# Mutating a minibinder against a DUF4145 domain-containing protein

The binder covered a mostly helical surface on a DUF4145 domain-containing protein from Actinomycetes. Alanines, leucines and isoleucines made much of this surface nonpolar, alongside several charged side chains and a phenylalanine on a loop.

Target sequence: MPDAIAAAASEGYECRSIGALRGAALLARAVIEATAKAKDIKSGNLQSKIDALHERGLIREHVKEAAHEARFFGNDMAHGDFEVEVDVDSADEVLVIMDEVLNDVFQSPARTERLKQSREARKIIAEIDAAAEMRAIEGATDQPGG

Starting minibinder, 65 residues: MIDLEDFTEEELEYMKSLSPLAFKVVMENAAEDDDPDRAKQALRYFLEIAREAAEFLEELRRRRR

The predicted pose of the binder on its target:
Amino acid sequence: MPDAIAAAASEGYECRSIGALRGAALLARAVIEATAKAKDIKSGNLQSKIDALHERGLIREHVKEAAHEARFFGNDMAHGDFEVEVDVDSADEVLVIMDEVLNDVFQSPARTERLKQSREARKIIAEIDAAAEMRAIEGATDQPGG
Amino acid sequence: MIDLEDFTEEELEYMKSLSPLAFKVVMENAAEDDDPDRAKQALRYFLEIAREAAEFLEELRRRRR
């Protein structure tokens, strides 16, 4: 794990421990963005970077799904006043997601490989489902048997 | 394009002192933003959060809680 990423993650937990919840969320987001950039995923918003990390088998699907459901990633902080209200649950949620990303990307090559294999299986299933949906749109439906 | 001359040297050092990585990420994202006002607002947001976090830390050190 790059030293700069480790330092920022540590600062995120320091912010959480002292009640600087906005700092914790900002650092967690920055760590995830930097992790994507370290894997040469440099463009797009944070959610698209999370998607790309998952597509490359670098993070587990539940990590991607949690990130998409987290209020942190849907919150447009650039348009509001700098509100001091990041609640504890939101700060903790983004820190957990940050840890899962770091663990999947840097600390578990064997776990990452298992994720990649599982992802390939789900990708095949999704392609089958998409093809079935296209046939339904074109007036034909062929439901696969379980 | 970011106009860093809207920030003092102390403000820039302050943002870097919280997290050089986070500052770099915000700068890179701002450089990709076509809207310079939005890019500047993102930096001001980062500064406000960095200042808030540092104030919490200084208060804690003073009180030893």

Binder helix 2 lay against target A4, I5, A8, E33, A34 and K37, while helix 3 ran from target F82 past L26 and R22 to I18. All structures and effects here were computed, with each outcome decided by a prediction model's rating of the interface and none by experiment. Each mutant was made from the incumbent, the best design up to that point, and compared with it.

1. E32I+R44Y+Y45F+E48L. Binder Y45 had packed against target M77 and F82, and E48 against that same phenylalanine. Binder R44 had grazed target F82, and E32 target K42 and S43. The mutant ranked far worse. It could not be placed reliably, so its contacts were unknown. Changing several neighbours of target F82 at once may have spoiled the fit around that loop.

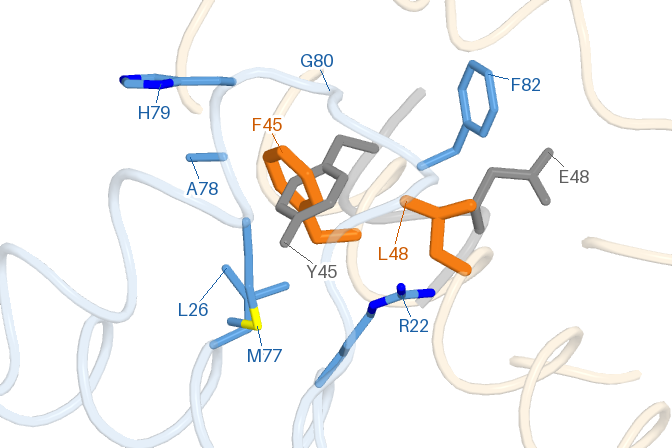
Y45F and E48L near target R22, L26, M77 and F82, with old side chains in gray, new ones in orange and target residues in blue. Here and below, any dashes link polar atoms that lie close in one sampled model; the text counts only contacts that most of the models share.

2. F46S+I49V+E52Q+A53L. Binder F46 and I49 had covered target L26, with I49 also meeting target R22, the salt-bridge partner of binder E52. Binder A53 had brushed target C15, I18 and A20. These mutations were predicted to diminish binding sharply, and no dependable pose emerged. Losing an aromatic ring and a charge pair could have contributed, as could the added bulk at binder position 53.

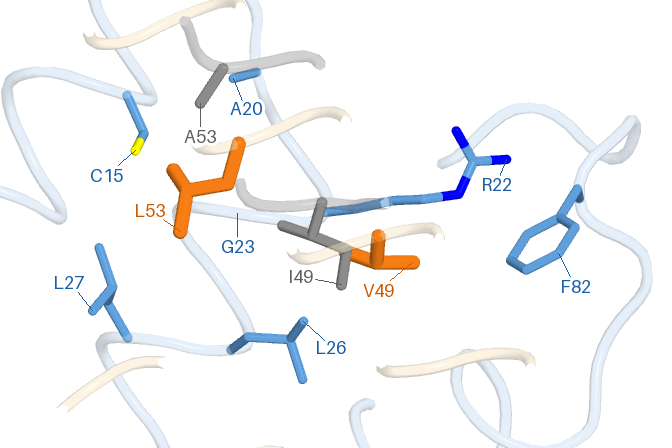
I49V and A53L among target C15, A20, R22, G23 and L26.

3. L18A+L21M+L57I. Binder L21 had nestled among target A4, I5, A8 and A34. Binder L18 had lightly touched target E11, C15 and L27, and L57 had rested on target I18. The result ranked far worse, with its placement uncertain. Unbranched methionine may have fitted the alanine-rich patch less snugly than leucine, though its effect was not isolated.

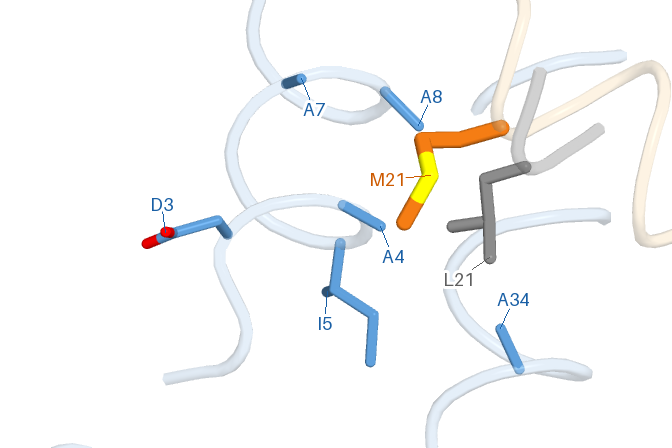
L21M laid onto the earlier design's pose, beside target A4, I5, A8 and A34.

4. L18M+L21Q+E48H+L60N. This set again replaced binder L18, near target L27, and L21, in the alanine-rich patch. Binder E48 had lain on target F82, and L60 on target I18. Predicted binding diminished greatly, and the complex had no trustworthy arrangement. Polar amides are costly to bury without hydrogen-bond partners, so glutamine and asparagine were plausibly poor substitutes for packed leucines.

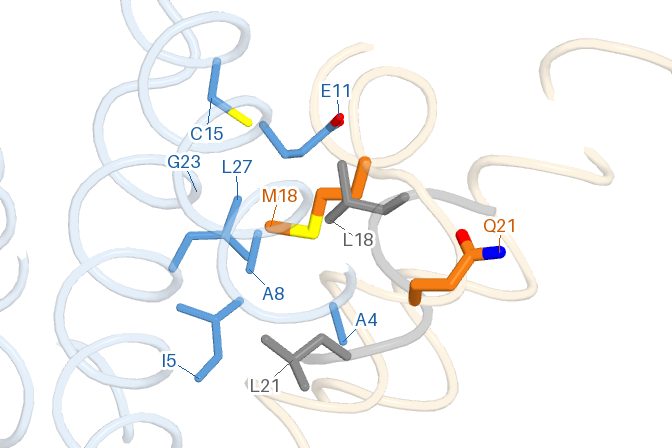
L21Q and L18M with target A4, I5, A8, E11, C15 and L27.

5. N29E+E52N. Binder N29 had hydrogen-bonded to target E33 and K37, while E52 had paired with target R22. The double mutant ranked far worse and gave no reliable pose. A new carboxylate beside target E33 might have been repelled, and short, neutral asparagine could not have supplied the salt bridge.

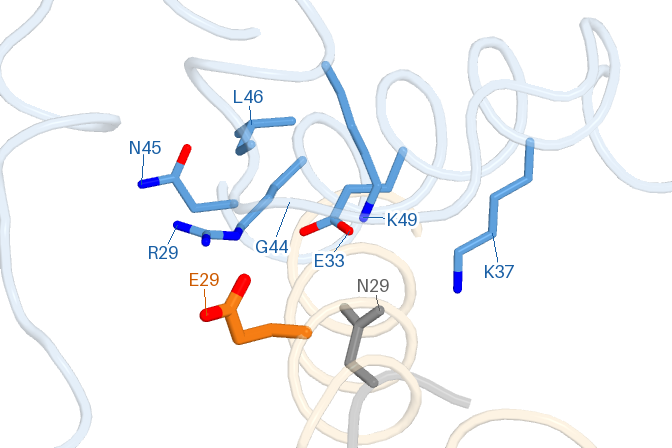
N29E laid onto the earlier design's pose, near target R29, E33 and K37.

6. L18A+E52P. Binder L18 had skimmed target E11, C15 and L27, and E52 had supplied the charge opposite target R22. The pair was predicted to diminish binding severely. New contacts could not be assigned, but proline removed the charge and, lacking a backbone amide hydrogen, may also have distorted helix 3.

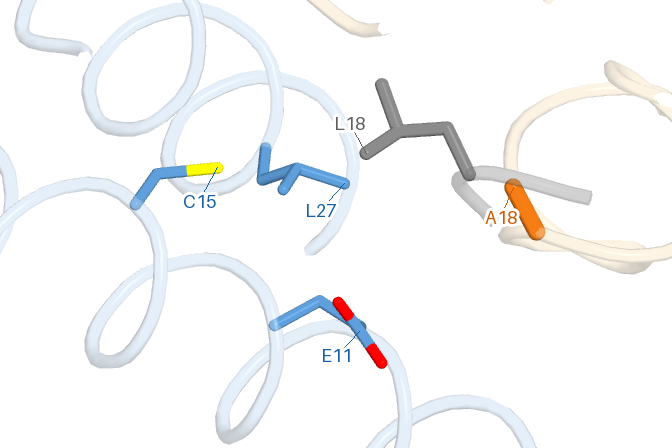
L18A laid onto the earlier design's pose, facing target E11, C15 and L27.

7. E48W+E52D. Binder E48 had leaned on target F82, one helical turn from the bridge between binder E52 and target R22. This mutant ranked far worse, leaving the starting design as the incumbent. With no credible pose, the cause stayed open: tryptophan may have crowded the target loop, or aspartate may have reached the arginine less easily.

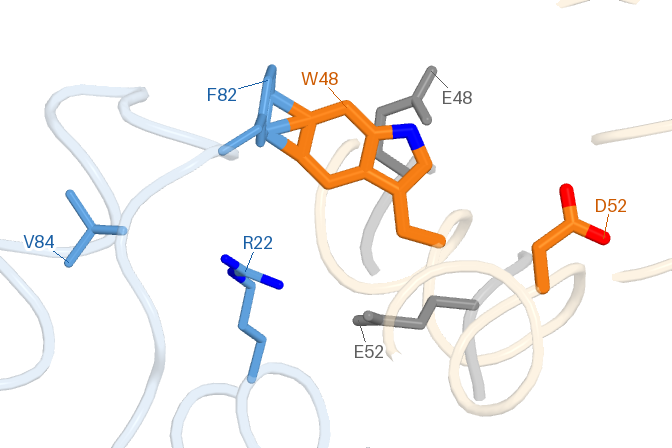
E48W and E52D beside target R22, F82 and V84.

8. F56L+L57F. Binder F56 had spread over target I18, G19 and A20, and L57 had also met target I18. The swap was predicted to boost binding, and the mutant became the incumbent. Binder L56 now packed against target A20, and F57 against target I18. Both positions stayed hydrophobic, so the gain probably came from a better match of shape, although neither mutation was tested alone.

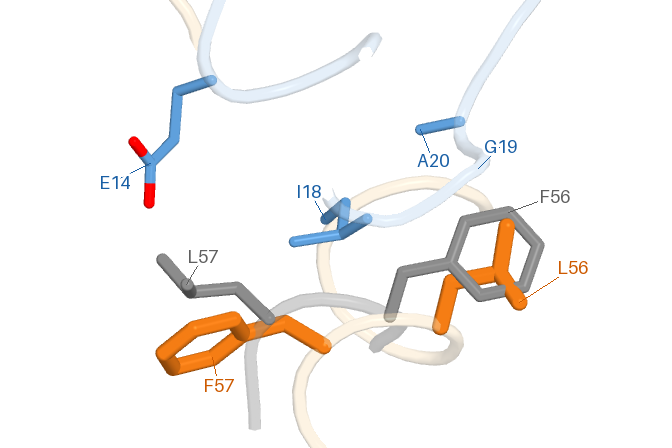
F56L and L57F against target E14, I18, G19 and A20.

9. M1Q+K24E+E48S. Binder M1 and K24 had made no lasting target contact, whereas E48 in this incumbent had packed against target R22 and formed a salt bridge with it. The mutant ranked better, and all three mutations were carried forward. Binder S48 only grazed target R22, so that bridge appeared dispensable. The contacts did not explain the improvement.

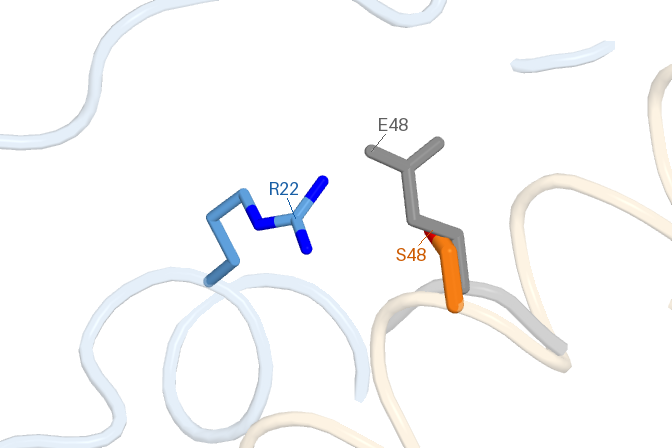
E48S next to target R22.

10. K16R+F23Y+I49V+L60A. Binder I49 had sat on target R22 and L26, and L60 on target I18. Neither binder K16 nor F23 had engaged the target consistently. Predicted binding was boosted, making this the new incumbent. Binder V49 kept both partners, A60 just brushed target I18, and Y45 gained packing on target L26. The smaller valine may have made room for the tyrosine, but the credit belonged to the whole set.

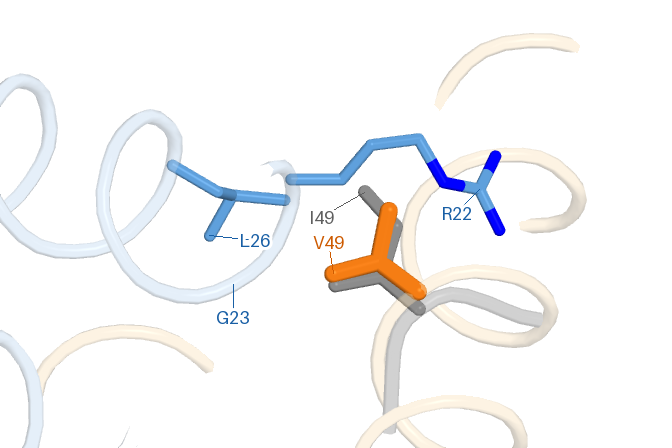
I49V beside target R22, G23 and L26.

11. A53I+A60F. Both binder alanines had made only glancing contact, A53 with target C15, I18 and A20, and A60 with target I18. The mutant ranked worse. Binder I53 pressed on target C15 and G23, F60 remained marginal, and binder S19 gained a hydrogen bond to target E11. However, binder F57 lost the packing it had by then made on target C15, suggesting that isoleucine competed with a useful neighbour for space.

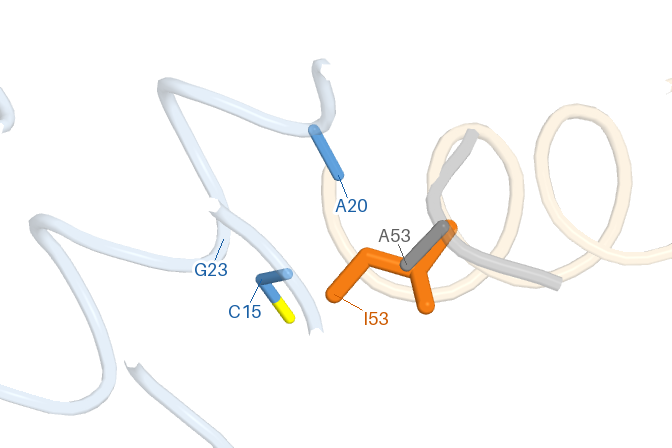
A53I among target C15, A20 and G23.

12. Y45K+F57L. Binder Y45 had covered target L26, M77 and F82, and F57 had spanned target E14, C15 and I18. Replacing both rings was predicted to diminish binding. Binder K45 hydrogen-bonded to the backbone of target H79 and lay along F82 and E83, while L57 reached only target I18. The new bond apparently did not repay the loss of broad aromatic packing.

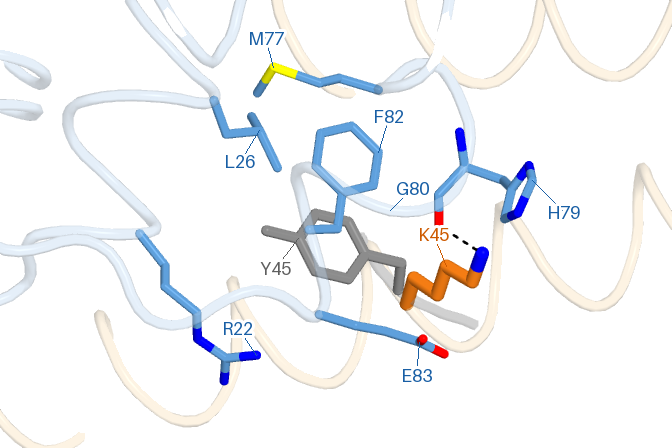
Y45K with target L26, M77, H79, F82 and E83.

13. E52D+L56V. Binder E52 had bridged to target R22, and L56 had rested on target I18 and A20. This pair ranked worse. Binder D52 kept the bridge, but the pose shifted and V56 landed on target E11, E14 and C15. Binder Y45 traded target L26 for R22, and F57 traded target E14 for L27. Binder A60 gained target E11, while binder L18 left target L27. The shorter side chains may have favored a less well-matched alignment.

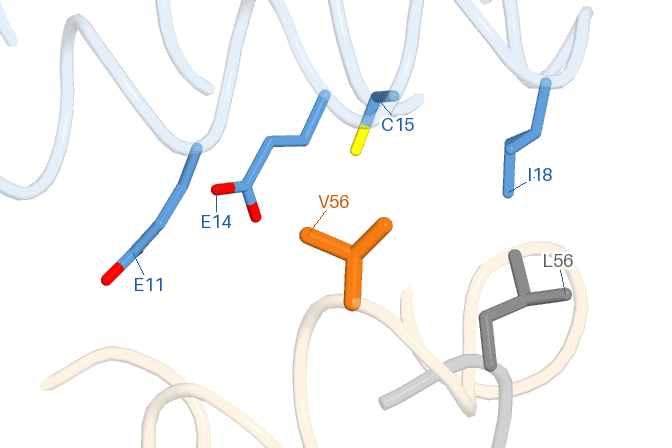
L56V near target E11, E14, C15 and I18, with the old binder laid onto the new pose.

14. A22V+S48I. Binder A22 had lightly touched target L26, L27 and A30. In the incumbent, binder S48 had hydrogen-bonded to target R22 through both backbone and side chain. The mutations were predicted to diminish binding. Binder V22 packed more fully on the same neighbours and I48 met target F82, but the serine's bonds vanished and binder Y45 came off target L26. Extra nonpolar contact seemed a poor exchange for those interactions.

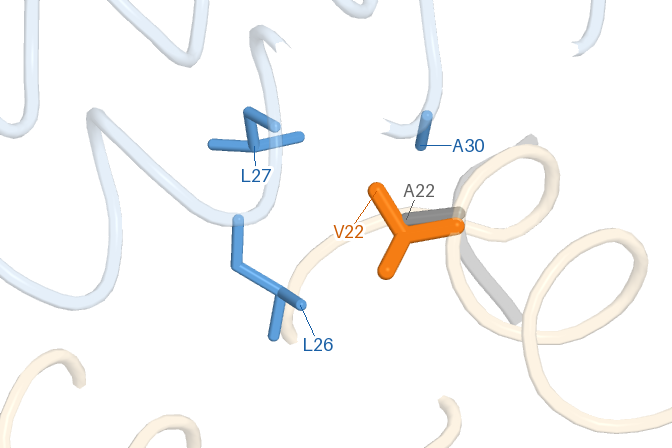
A22V facing target L26, L27 and A30.

15. L21F+Q41S+V49L. Binder L21 had occupied the patch formed by target A4, I5, A8 and A34. Binder Q41 had lain against target F82, and V49 against target R22 and L26. The mutant ranked far worse and could not be positioned with confidence. Larger side chains may have overfilled either packing site, while serine may have been too short to reach the target loop.

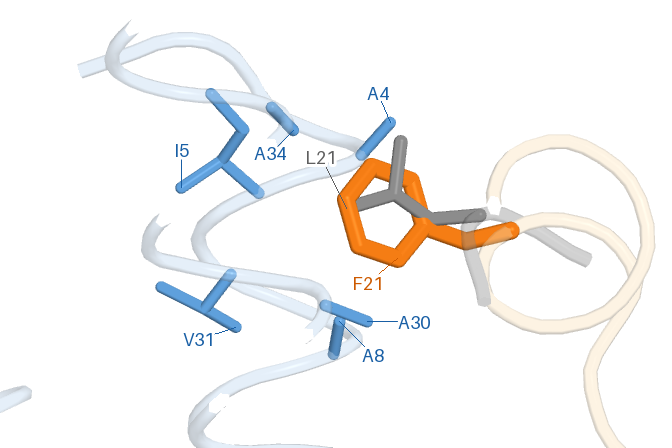
L21F among target A4, I5, A8, A30, V31 and A34.

16. L21I+E52Q+L56V. Binder L21 had contacted target I5 and the surrounding alanines, E52 had paired with target R22, and L56 had covered target I18 and A20. Predicted binding diminished. Binder I21 kept the alanines but lost target I5, Q52 made a hydrogen bond in place of the salt bridge, and V56 lost target A20. Each conservative mutation gave something up, and the losses may have added together.

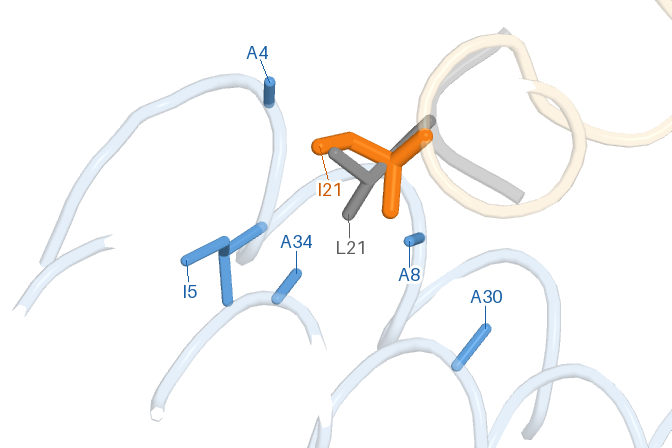
L21I with target A4, I5, A8, A30 and A34.

17. D6G+V26E. Neither binder D6, in a loop, nor V26, in helix 2, had held a steady contact with the target. The mutant ranked better and replaced the incumbent. Binder G6 still had no regular partner, E26 grazed target L26, and Y45 gained packing on target R22. An indirect adjustment of the interface was possible, but these small changes offered no clear explanation.

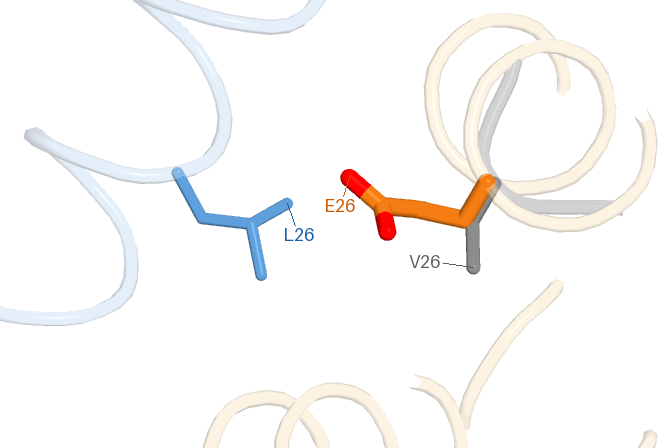
Binder V26E beside target L26.

18. A22G+S48P. Binder A22 had skimmed target L26, L27 and A30, and S48 had hydrogen-bonded to target R22. The pair was predicted to diminish binding greatly. Binder G22 only brushed target A30, and P48 lay on target F82 without the arginine bonds. Binder L21, V25 and N29 gained contacts with target V31, A34 and K37, respectively, while binder L18, V25 and Q41 lost target L27, A30 and F82. Glycine and proline both tend to destabilize helices, which may have compounded the loss of the hydrogen bonds.

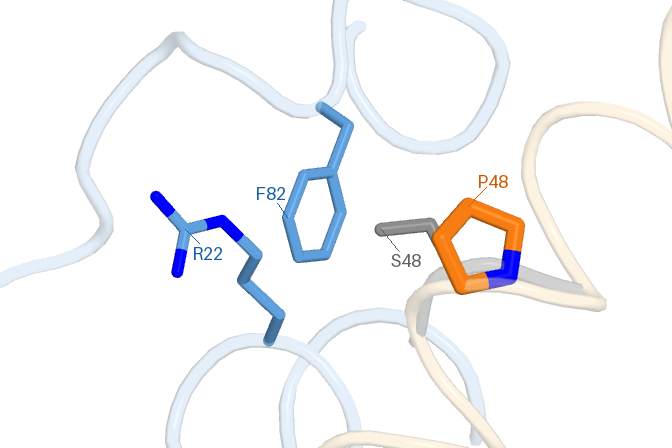
S48P near target R22 and F82.

The best design overall was mutant 17, which ranked far better than the start and had a confidently predicted interface. It carried M1Q+D6G+K16R+F23Y+K24E+V26E+E48S+I49V+F56L+L57F+L60A.

Final sequence: QIDLEGFTEEELEYMRSLSPLAYEVEMENAAEDDDPDRAKQALRYFLSVAREAAELFEEARRRRR

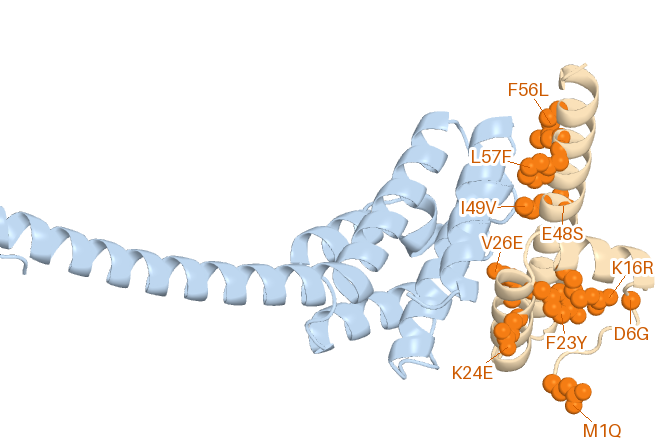
The whole final complex, with the target in pale blue, the binder in pale orange and side chains that differ from the start as orange spheres.

Against this target, the predictions favored closely sized hydrophobic side chains bordered by polar partners. On binder helix 2, that meant L21 against target A4, I5, A8 and A34, and a small alanine at position 22. The best design also kept binder L18 on target L27, V25 on target A30 and E33, E28 paired with target K37, and N29 bonded to target E33, although binder V25 and E28 were never varied.

On helix 3, the favored arrangement put binder Q41, A42 and aromatic Y45 around target F82, with F46 and compact V49 on target L26. Target R22 was met by a small hydrogen-bonding serine at binder position 48 and a glutamate at 52. Binder L56 and F57 supplied aliphatic and aromatic packing around target I18.

The predictions disfavored mutants that replaced binder L21 or E52, enlarged A22 or A53, shortened L56 to valine, put bulky hydrophobic residues at position 48, or introduced glycine or proline into the contact helices. Every mutant combined several mutations, so these preferences for single positions remained inferences.